Student: The target is the bacterial arginine repressor: MPTAKQTRHNMIRNVLRDERIDTHESMAGALSRHGIDVSQSTLSKDLRELSVVRVPQADGGFRYSLSDGVQHVDRGVLERELRDYVTEVDRAGNIIVIKTLSGHAQAVCEAVDRMAWPEVMGTLAGENTIFVISATPTQSQGLSVRMENLTGLSAGKDS

The starting design is a 78-residue minibinder: MSARETIRRVQRAVERAESSAEYEERRERRPRLADESAVEFARALAEAIGVPFDRENADVLLDMVEDAGFRVRFRPRS

Predicted complex (target, then binder):
């Protein structure tokens, strides 16, 4: 049988899955709507025991998230991954073509996605090649500058 | 393999698939309601690889590209 603490922890997990929660007050309110009243100190302990983290959002805010399956990403780690595994950057029109070390295209593509640059519409990932698609050539050109700054590579001239 | 060669490979794979009976049959079915973000991405992709864009068959283009060995990811428009 689940204890009262286990029941409360399960509800916290459910709330975090289903709602955007950004404060202790919001979490307490959500729990109260589900029939669970807790003090702020008990809630703080629960969140620590569940390894709840705060993660940045694309709009500049944040949300609480469980560390397992968390979208929290250190930008420095993502930038190092791009720097370490990208071997070539080239641009044509509204597309950037990225070459990677063999077997690393998926990881690099995921890093690009997590950087959440507004110029990125989407990506194609092959075995060692990634296409990064922007809506316009101007957006793609701006993104190319970001990639050159991060990787230290030059995109091809007049591509 | 150069970046231009990689783009041409994708273009040729799409052109080859476009004439196949499998994809011709899909295009002849009643159009399915396409996700707007998928349609917008397919348009940008078609422009990027130099193939004609067909709004009513946006999902077929994305299928062709995935069948050619590329994993497609795109963000929903706001």
């Amino acid at each position: 049988m689940p204890t009262a603490k286990q029941t409360r922890h399960n509800m916290i997990r459910n709330v975090l899955r289903d709602e955007r929660i950004d404060t202790h007050e919001s979490m307490a309110g959500a729990l109260s709507r589900h029939g669970i009243d807790v003090s702020q100190s008990t809630l703080s302990k629960d969140l620590r025991e569940l390894s709840v983290v705060r993660v940045p959002q694309a709009d500049g805010g944040f949300r609480y998230s469980l560390s397992d399956g968390v979208q929290h990403v250190d930008r420095g780690v993502l930038e190092r991954e791009l720097r370490d595994y990208v071997t070539e950057v080239d641009r044509a029109g509204n597309i950037i073509v990225i070459k990677t070390l063999s077997g690393h295209a998926q990881a690099v593509c995921e890093a690009v996605d997590r950087m959440a640059w507004p110029e990125v519409m989407g990506t194609l990932a092959g075995e060692n090649t990634i296409f990064v698609i922007s809506a316009t050539p101007t957006q793609s050109q701006g993104l190319s500058v970001r990639m050159e700054n991060l990787t230290g590579l030059s995109a091809g001239k007049d591509s | 393999m150069s970046a231009r060669e990689t783009i041409r490979r994708v273009q040729r794979a799409v052109e080859r698939a476009e004439s196949s009976a499998e994809y011709e049959e899909r295009r002849e079915r009643r159009p399915r309601l396409a996700d707007e973000s998928a349609v917008e991405f397919a348009r940008a992709l078609a422009e990027a690889i130099g193939v004609p864009f067909d709004r009513e068959n946006a999902d077929v283009l994305l299928d062709m590209v995935e069948d050619a060995g590329f994993r497609v990811r795109f963000r929903p428009r706001s």

How does it sit?

Tutor: The binder's first helix lies against the target's Ile95, Val97 and Phe131, while its third and fourth helices cover target Met121, Leu124 and Ile133. A binder strand pairs with the target's backbone at Met121, Thr123 and Ala125. All structures and binding effects here are computed predictions, not experimental measurements.

Student: What happens with Asn57 to Thr, in a binder loop?

Tutor: It is predicted to be neutral. Neither side chain keeps steady contact with the target, and the starting design remains the incumbent.

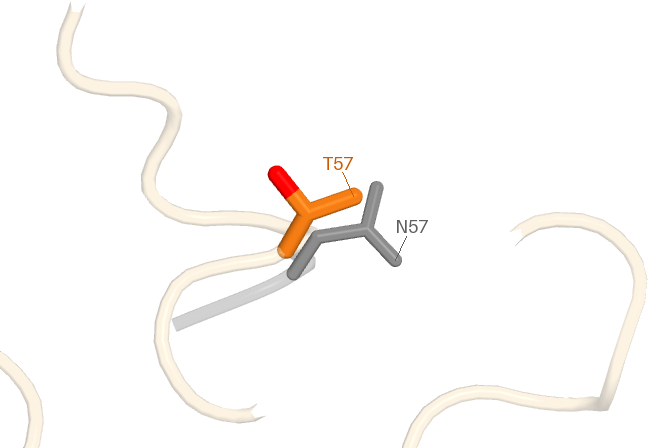
Asn57 to Thr, with the old side chain gray and the new orange; target residues, blue in these close-ups, are too distant to appear. Each close-up shows one of several predicted models, with close polar atoms joined by dashes; only those that persist from model to model count as bonds in the text.

Student: And Val72 to Gln, on the binder's strand?

Tutor: That substitution is predicted to be deleterious. Gln still lies against target Leu124, but binder Val65 and Phe70 lose hold of that leucine. A polar amide probably suits this hydrophobic cluster poorly, so Val stays.

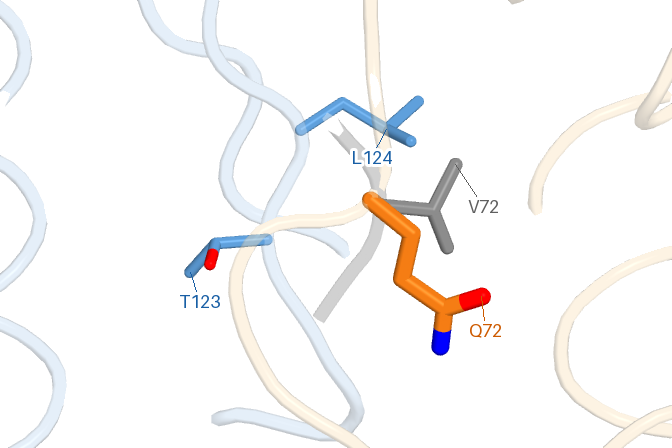
Val72 to Gln beside target Thr123 and Leu124.

Student: What about Ala48 to Asn, in the third helix?

Tutor: This mutant is predicted to be beneficial and becomes the incumbent. Ala rested on target Ile95; Asn keeps that contact, adds packing against target Asn94 and hydrogen-bonds to its backbone. Binder Ala44 loses its own bond to Asn94, but the new polar contact may outweigh that.

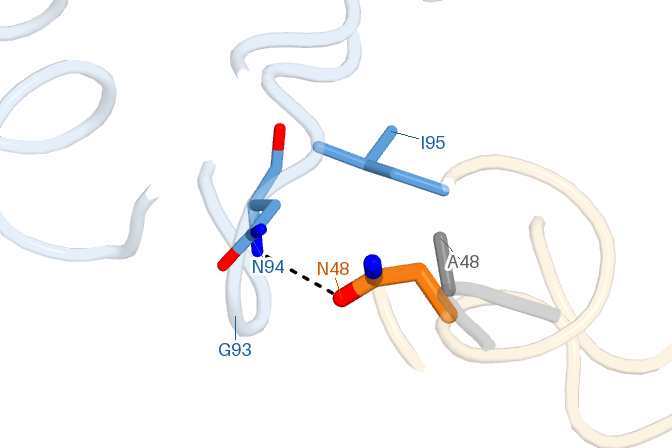
Ala48 to Asn near target Gly93, Asn94 and Ile95.

Student: Suppose loop residue Arg32 goes to Met, and Leu45 to Met in the third helix?

Tutor: Together they are predicted to be deleterious, and both are dropped. Position 32 has no steady target contact either way. Met45 keeps leucine's contact with target Leu124 and also reaches Ile133, but the binder loses packing on target Pro56, Phe62 and Arg91. Neither substitution can be blamed individually.

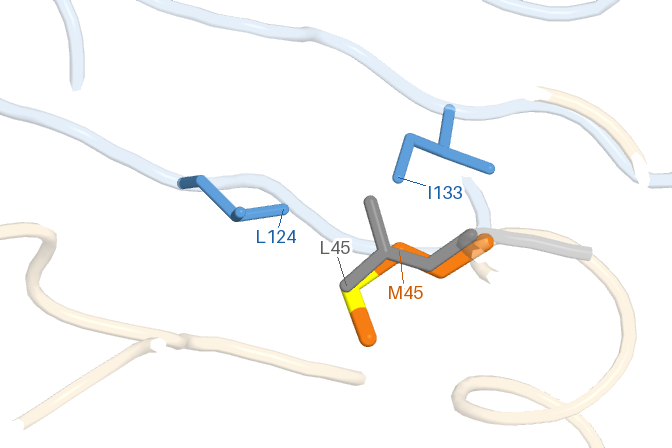
Leu45 to Met with target Leu124 and Ile133.

Student: How does Val65 to Pro fare, in the fourth helix?

Tutor: The prediction is strongly deleterious. Val nestles against target Leu124, whereas the mutant has no reliable docked arrangement. Proline lacks the backbone NH that a helix needs, so it may distort this one. Val is kept.

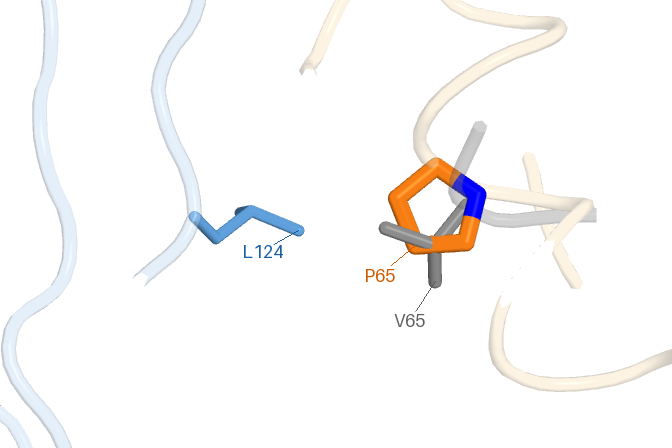
Val65 to Pro beside target Leu124.

Student: And Phe41 to Leu in the third helix, with Arg75 to Val on the strand?

Tutor: The pair is predicted to be strongly deleterious, leaving the incumbent in place. Leu41 still meets target Met121, Gly122 and Ile133 but misses Leu124, which the larger ring reached. Arg75 hydrogen-bonded to the backbones of target Asp113 and Met121 and lay against Ala116; Val only grazes the target. Either loss could contribute.

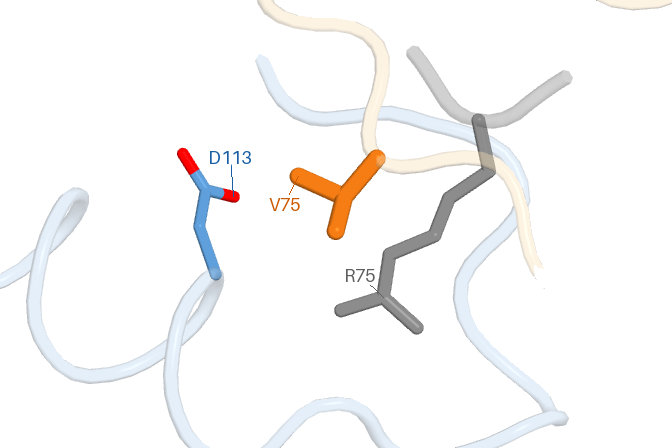
Arg75 to Val near target Asp113.

Student: What of Phe70 to Tyr, in the loop before the strand?

Tutor: Adding that hydroxyl is predicted to be beneficial, and Tyr70 joins Asn48 in the incumbent. The ring stays on target Gly126 and Phe131 but gives up Leu124 and Ala125. No new hydrogen bond appears, so the contacts do not explain the gain.

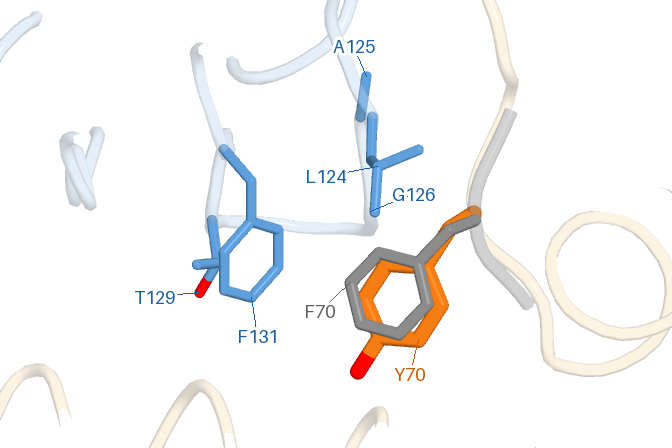
Phe70 to Tyr among target Leu124, Ala125, Gly126, Thr129 and Phe131.

Student: And its loop neighbor, Gly69 to Trp?

Tutor: That is predicted to be strongly deleterious, so Gly stays. Gly only brushes target Ala125 and Gly126, and with Trp the binder finds no convincing placement. The bulky ring may not fit, or the loop may need glycine's backbone freedom.

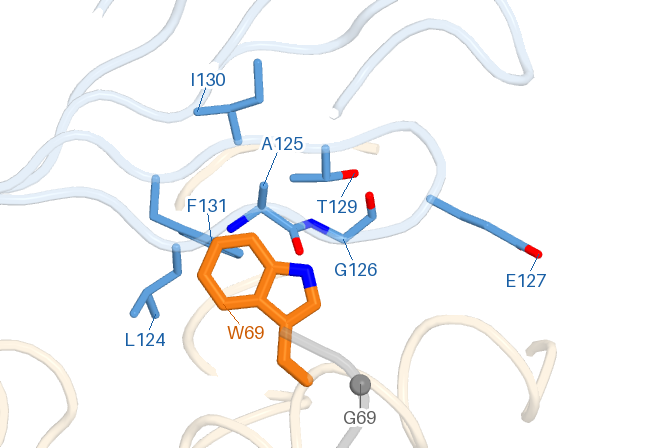
Gly69 to Trp, overlaid on the earlier pose, near target Ala125, Gly126 and Glu127.

Student: Back on the strand, what does Phe74 to Tyr do?

Tutor: Its effect is predicted to be neutral, and it is not adopted. Phe lies against target Arg54 and Phe62, with a backbone bond to Arg54. In the mutant the pose shifts and Tyr just skims target Met121 and Gly122. The contacts leave it unclear why this costs nothing overall.

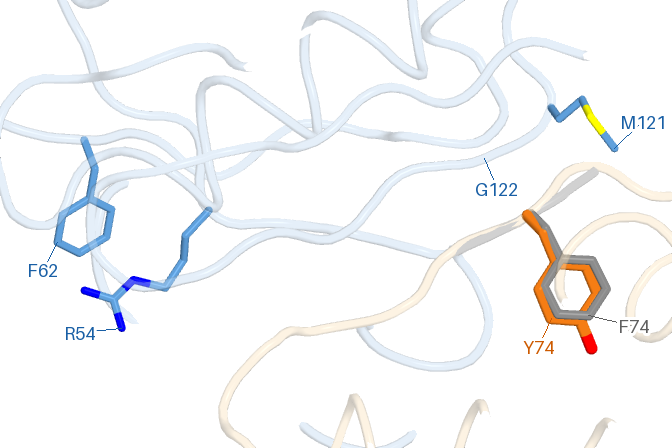
Phe74 to Tyr with target Arg54, Phe62, Met121 and Gly122.

Student: How about Leu45 to Val in the third helix, plus Arg77 to Val in the tail?

Tutor: This combination is predicted to be neutral; the incumbent stands. Leu45 leans on target Leu124 and Ile133, while the shorter Val scarcely reaches Ile133. Position 77 trades a glancing contact with target His24 for one with Ser44. Full packing at 45 seems dispensable, at least in this pairing.

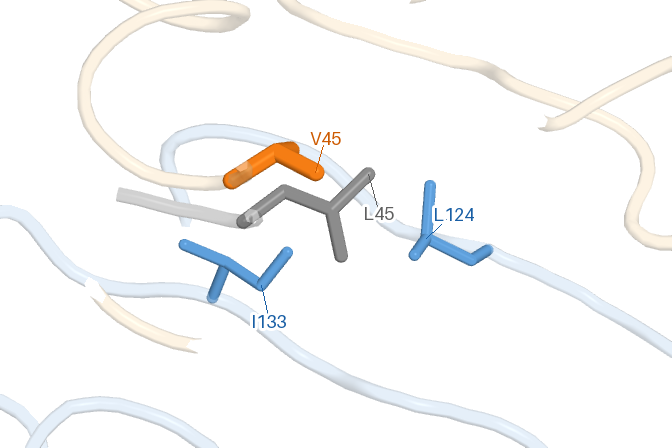
Leu45 to Val beside target Leu124 and Ile133.

Student: What if helical Asn48 goes to Gly, and Pro76 to Glu just past the strand?

Tutor: The two together are predicted to be beneficial, and both enter the incumbent. Gly48 gives up the hydrogen bond to target Asn94 and most of the packing, while binder Ala44 regains its backbone bond there. Pro76 rested on target Val53; Glu instead hydrogen-bonds to target His24 and Tyr64 and forms a salt bridge with Arg54. A carboxylate suits those donors and that positive charge, a plausible source of the gain, though neither substitution is seen alone.

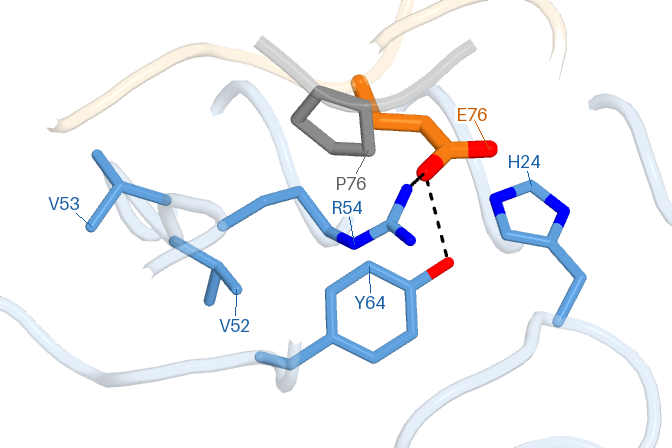
Pro76 to Glu among target His24, Val53, Arg54 and Tyr64.

Student: And Arg75 to Gln, on the strand?

Tutor: Here the prediction is neutral, and Arg is retained. Gln loses arginine's bonds to the backbones of target Asp113 and Trp117, and its contact with Ala116, but keeps the backbone pairing with Met121 and packs against it. That pairing, absent in the mutant carrying Val75, may matter more than the charge.

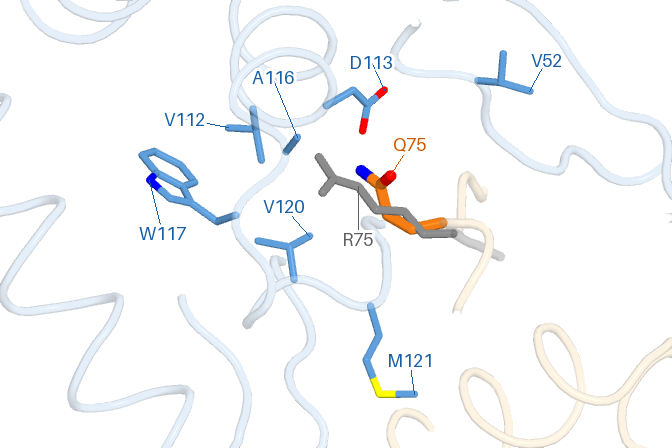
Arg75 to Gln near target Asp113, Ala116, Trp117 and Met121.

Student: What does Ala44 to Leu do in the third helix?

Tutor: It too is predicted to be neutral, so Ala remains. Both residues bond through their backbone to target Asn94 and touch Met121. Leu also reaches target Ala135, while binder Asp59 slips off target Phe62. There seems to be room for bulk, but no reward.

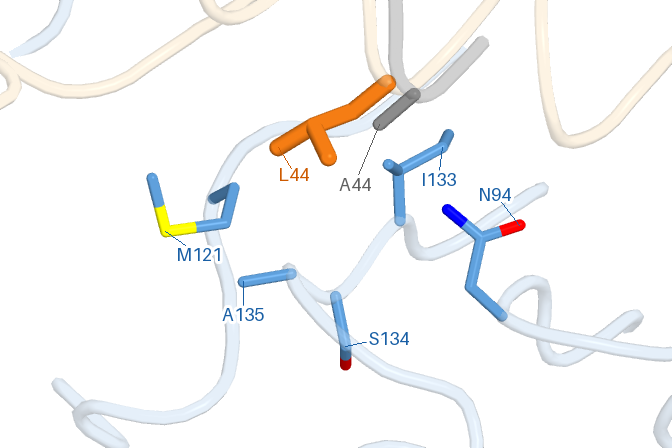
Ala44 to Leu with target Asn94, Met121 and Ala135.

Student: And Arg4 to Val, in the first helix?

Tutor: A neutral effect is predicted, and the incumbent is unchanged. Arg only skirts target Ala92 and Asp158, and Val just Ala92, so there is probably little to lose.

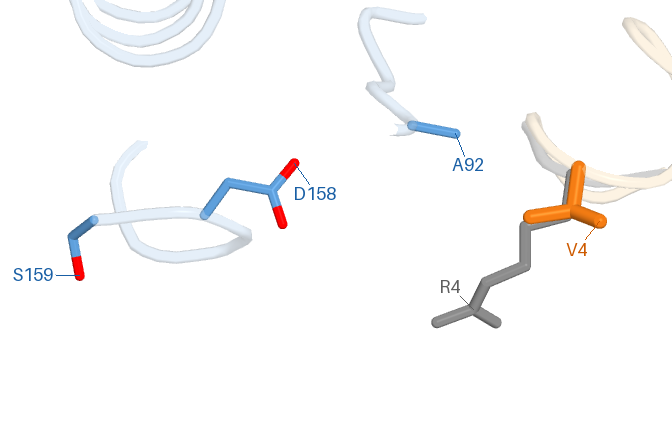
Arg4 to Val near target Ala92 and Asp158.

Student: What about Arg71 to Gln, where the strand begins?

Tutor: This is predicted to be neutral and is not carried forward. The backbone bond to target Ala125 survives, though the packing on it goes. Gln adds a hydrogen bond to target Gln106, perhaps offset by contacts lost elsewhere with target Val53 and Phe62.

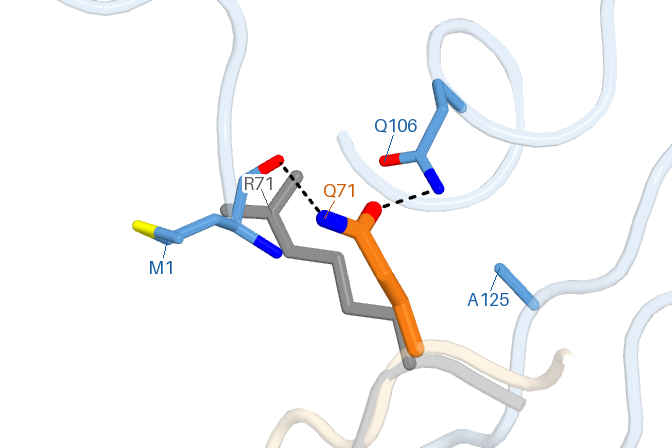
Arg71 to Gln beside target Gln106 and Ala125.

Student: And Arg71 to Lys?

Tutor: Lys is likewise predicted to be neutral, so Arg stays. It also loses the packing on target Ala125 while keeping the backbone bond. All three side chains preserve that bond, suggesting this position works mainly through its backbone.

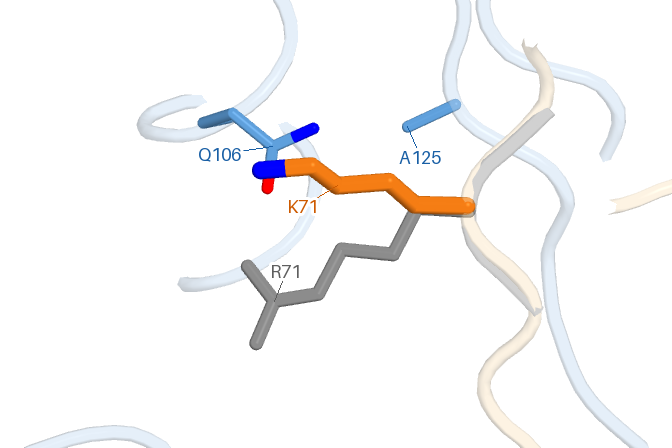
Arg71 to Lys beside target Gln106 and Ala125.

Student: Which design is best overall?

Tutor: The one carrying Gly48, Tyr70 and Glu76, whose modelled interface is confident and whose predicted binding is far better than the starting design's.

Its sequence is: MSARETIRRVQRAVERAESSAEYEERRERRPRLADESAVEFARALAEGIGVPFDRENADVLLDMVEDAGYRVRFRERS

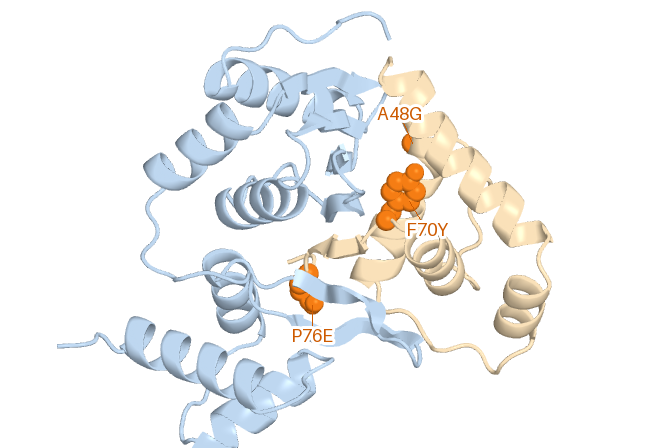
The final complex, target pale blue and binder pale orange, with side chains that differ from the start as orange spheres.

Student: So what does this target want from a binder?

Tutor: The predictions favor a strand whose backbone pairs with target Ala125, Thr123, Met121 and Arg54 through binder positions 71, 73, 75 and 74. Around it, they favor hydrophobic cover: binder Val65 and Val72 on target Leu124, Phe41 on target Met121 and Ile133, and Ile7, Val10 and an aromatic ring at 70, preferably Tyr, on target Phe131. At the polar edge, the best design sets binder Glu76 against target His24, Arg54 and Tyr64, and binder Arg73 against target Asp113.

Binder positions 4, 44, 57 and 71 appear tolerant, and 48 can be Asn or, alongside Glu76, Gly. The predictions argue against polar Gln at 72, proline at helical 65, bulky Trp at 69, and the pairings of Leu41 with Val75 and Met32 with Met45.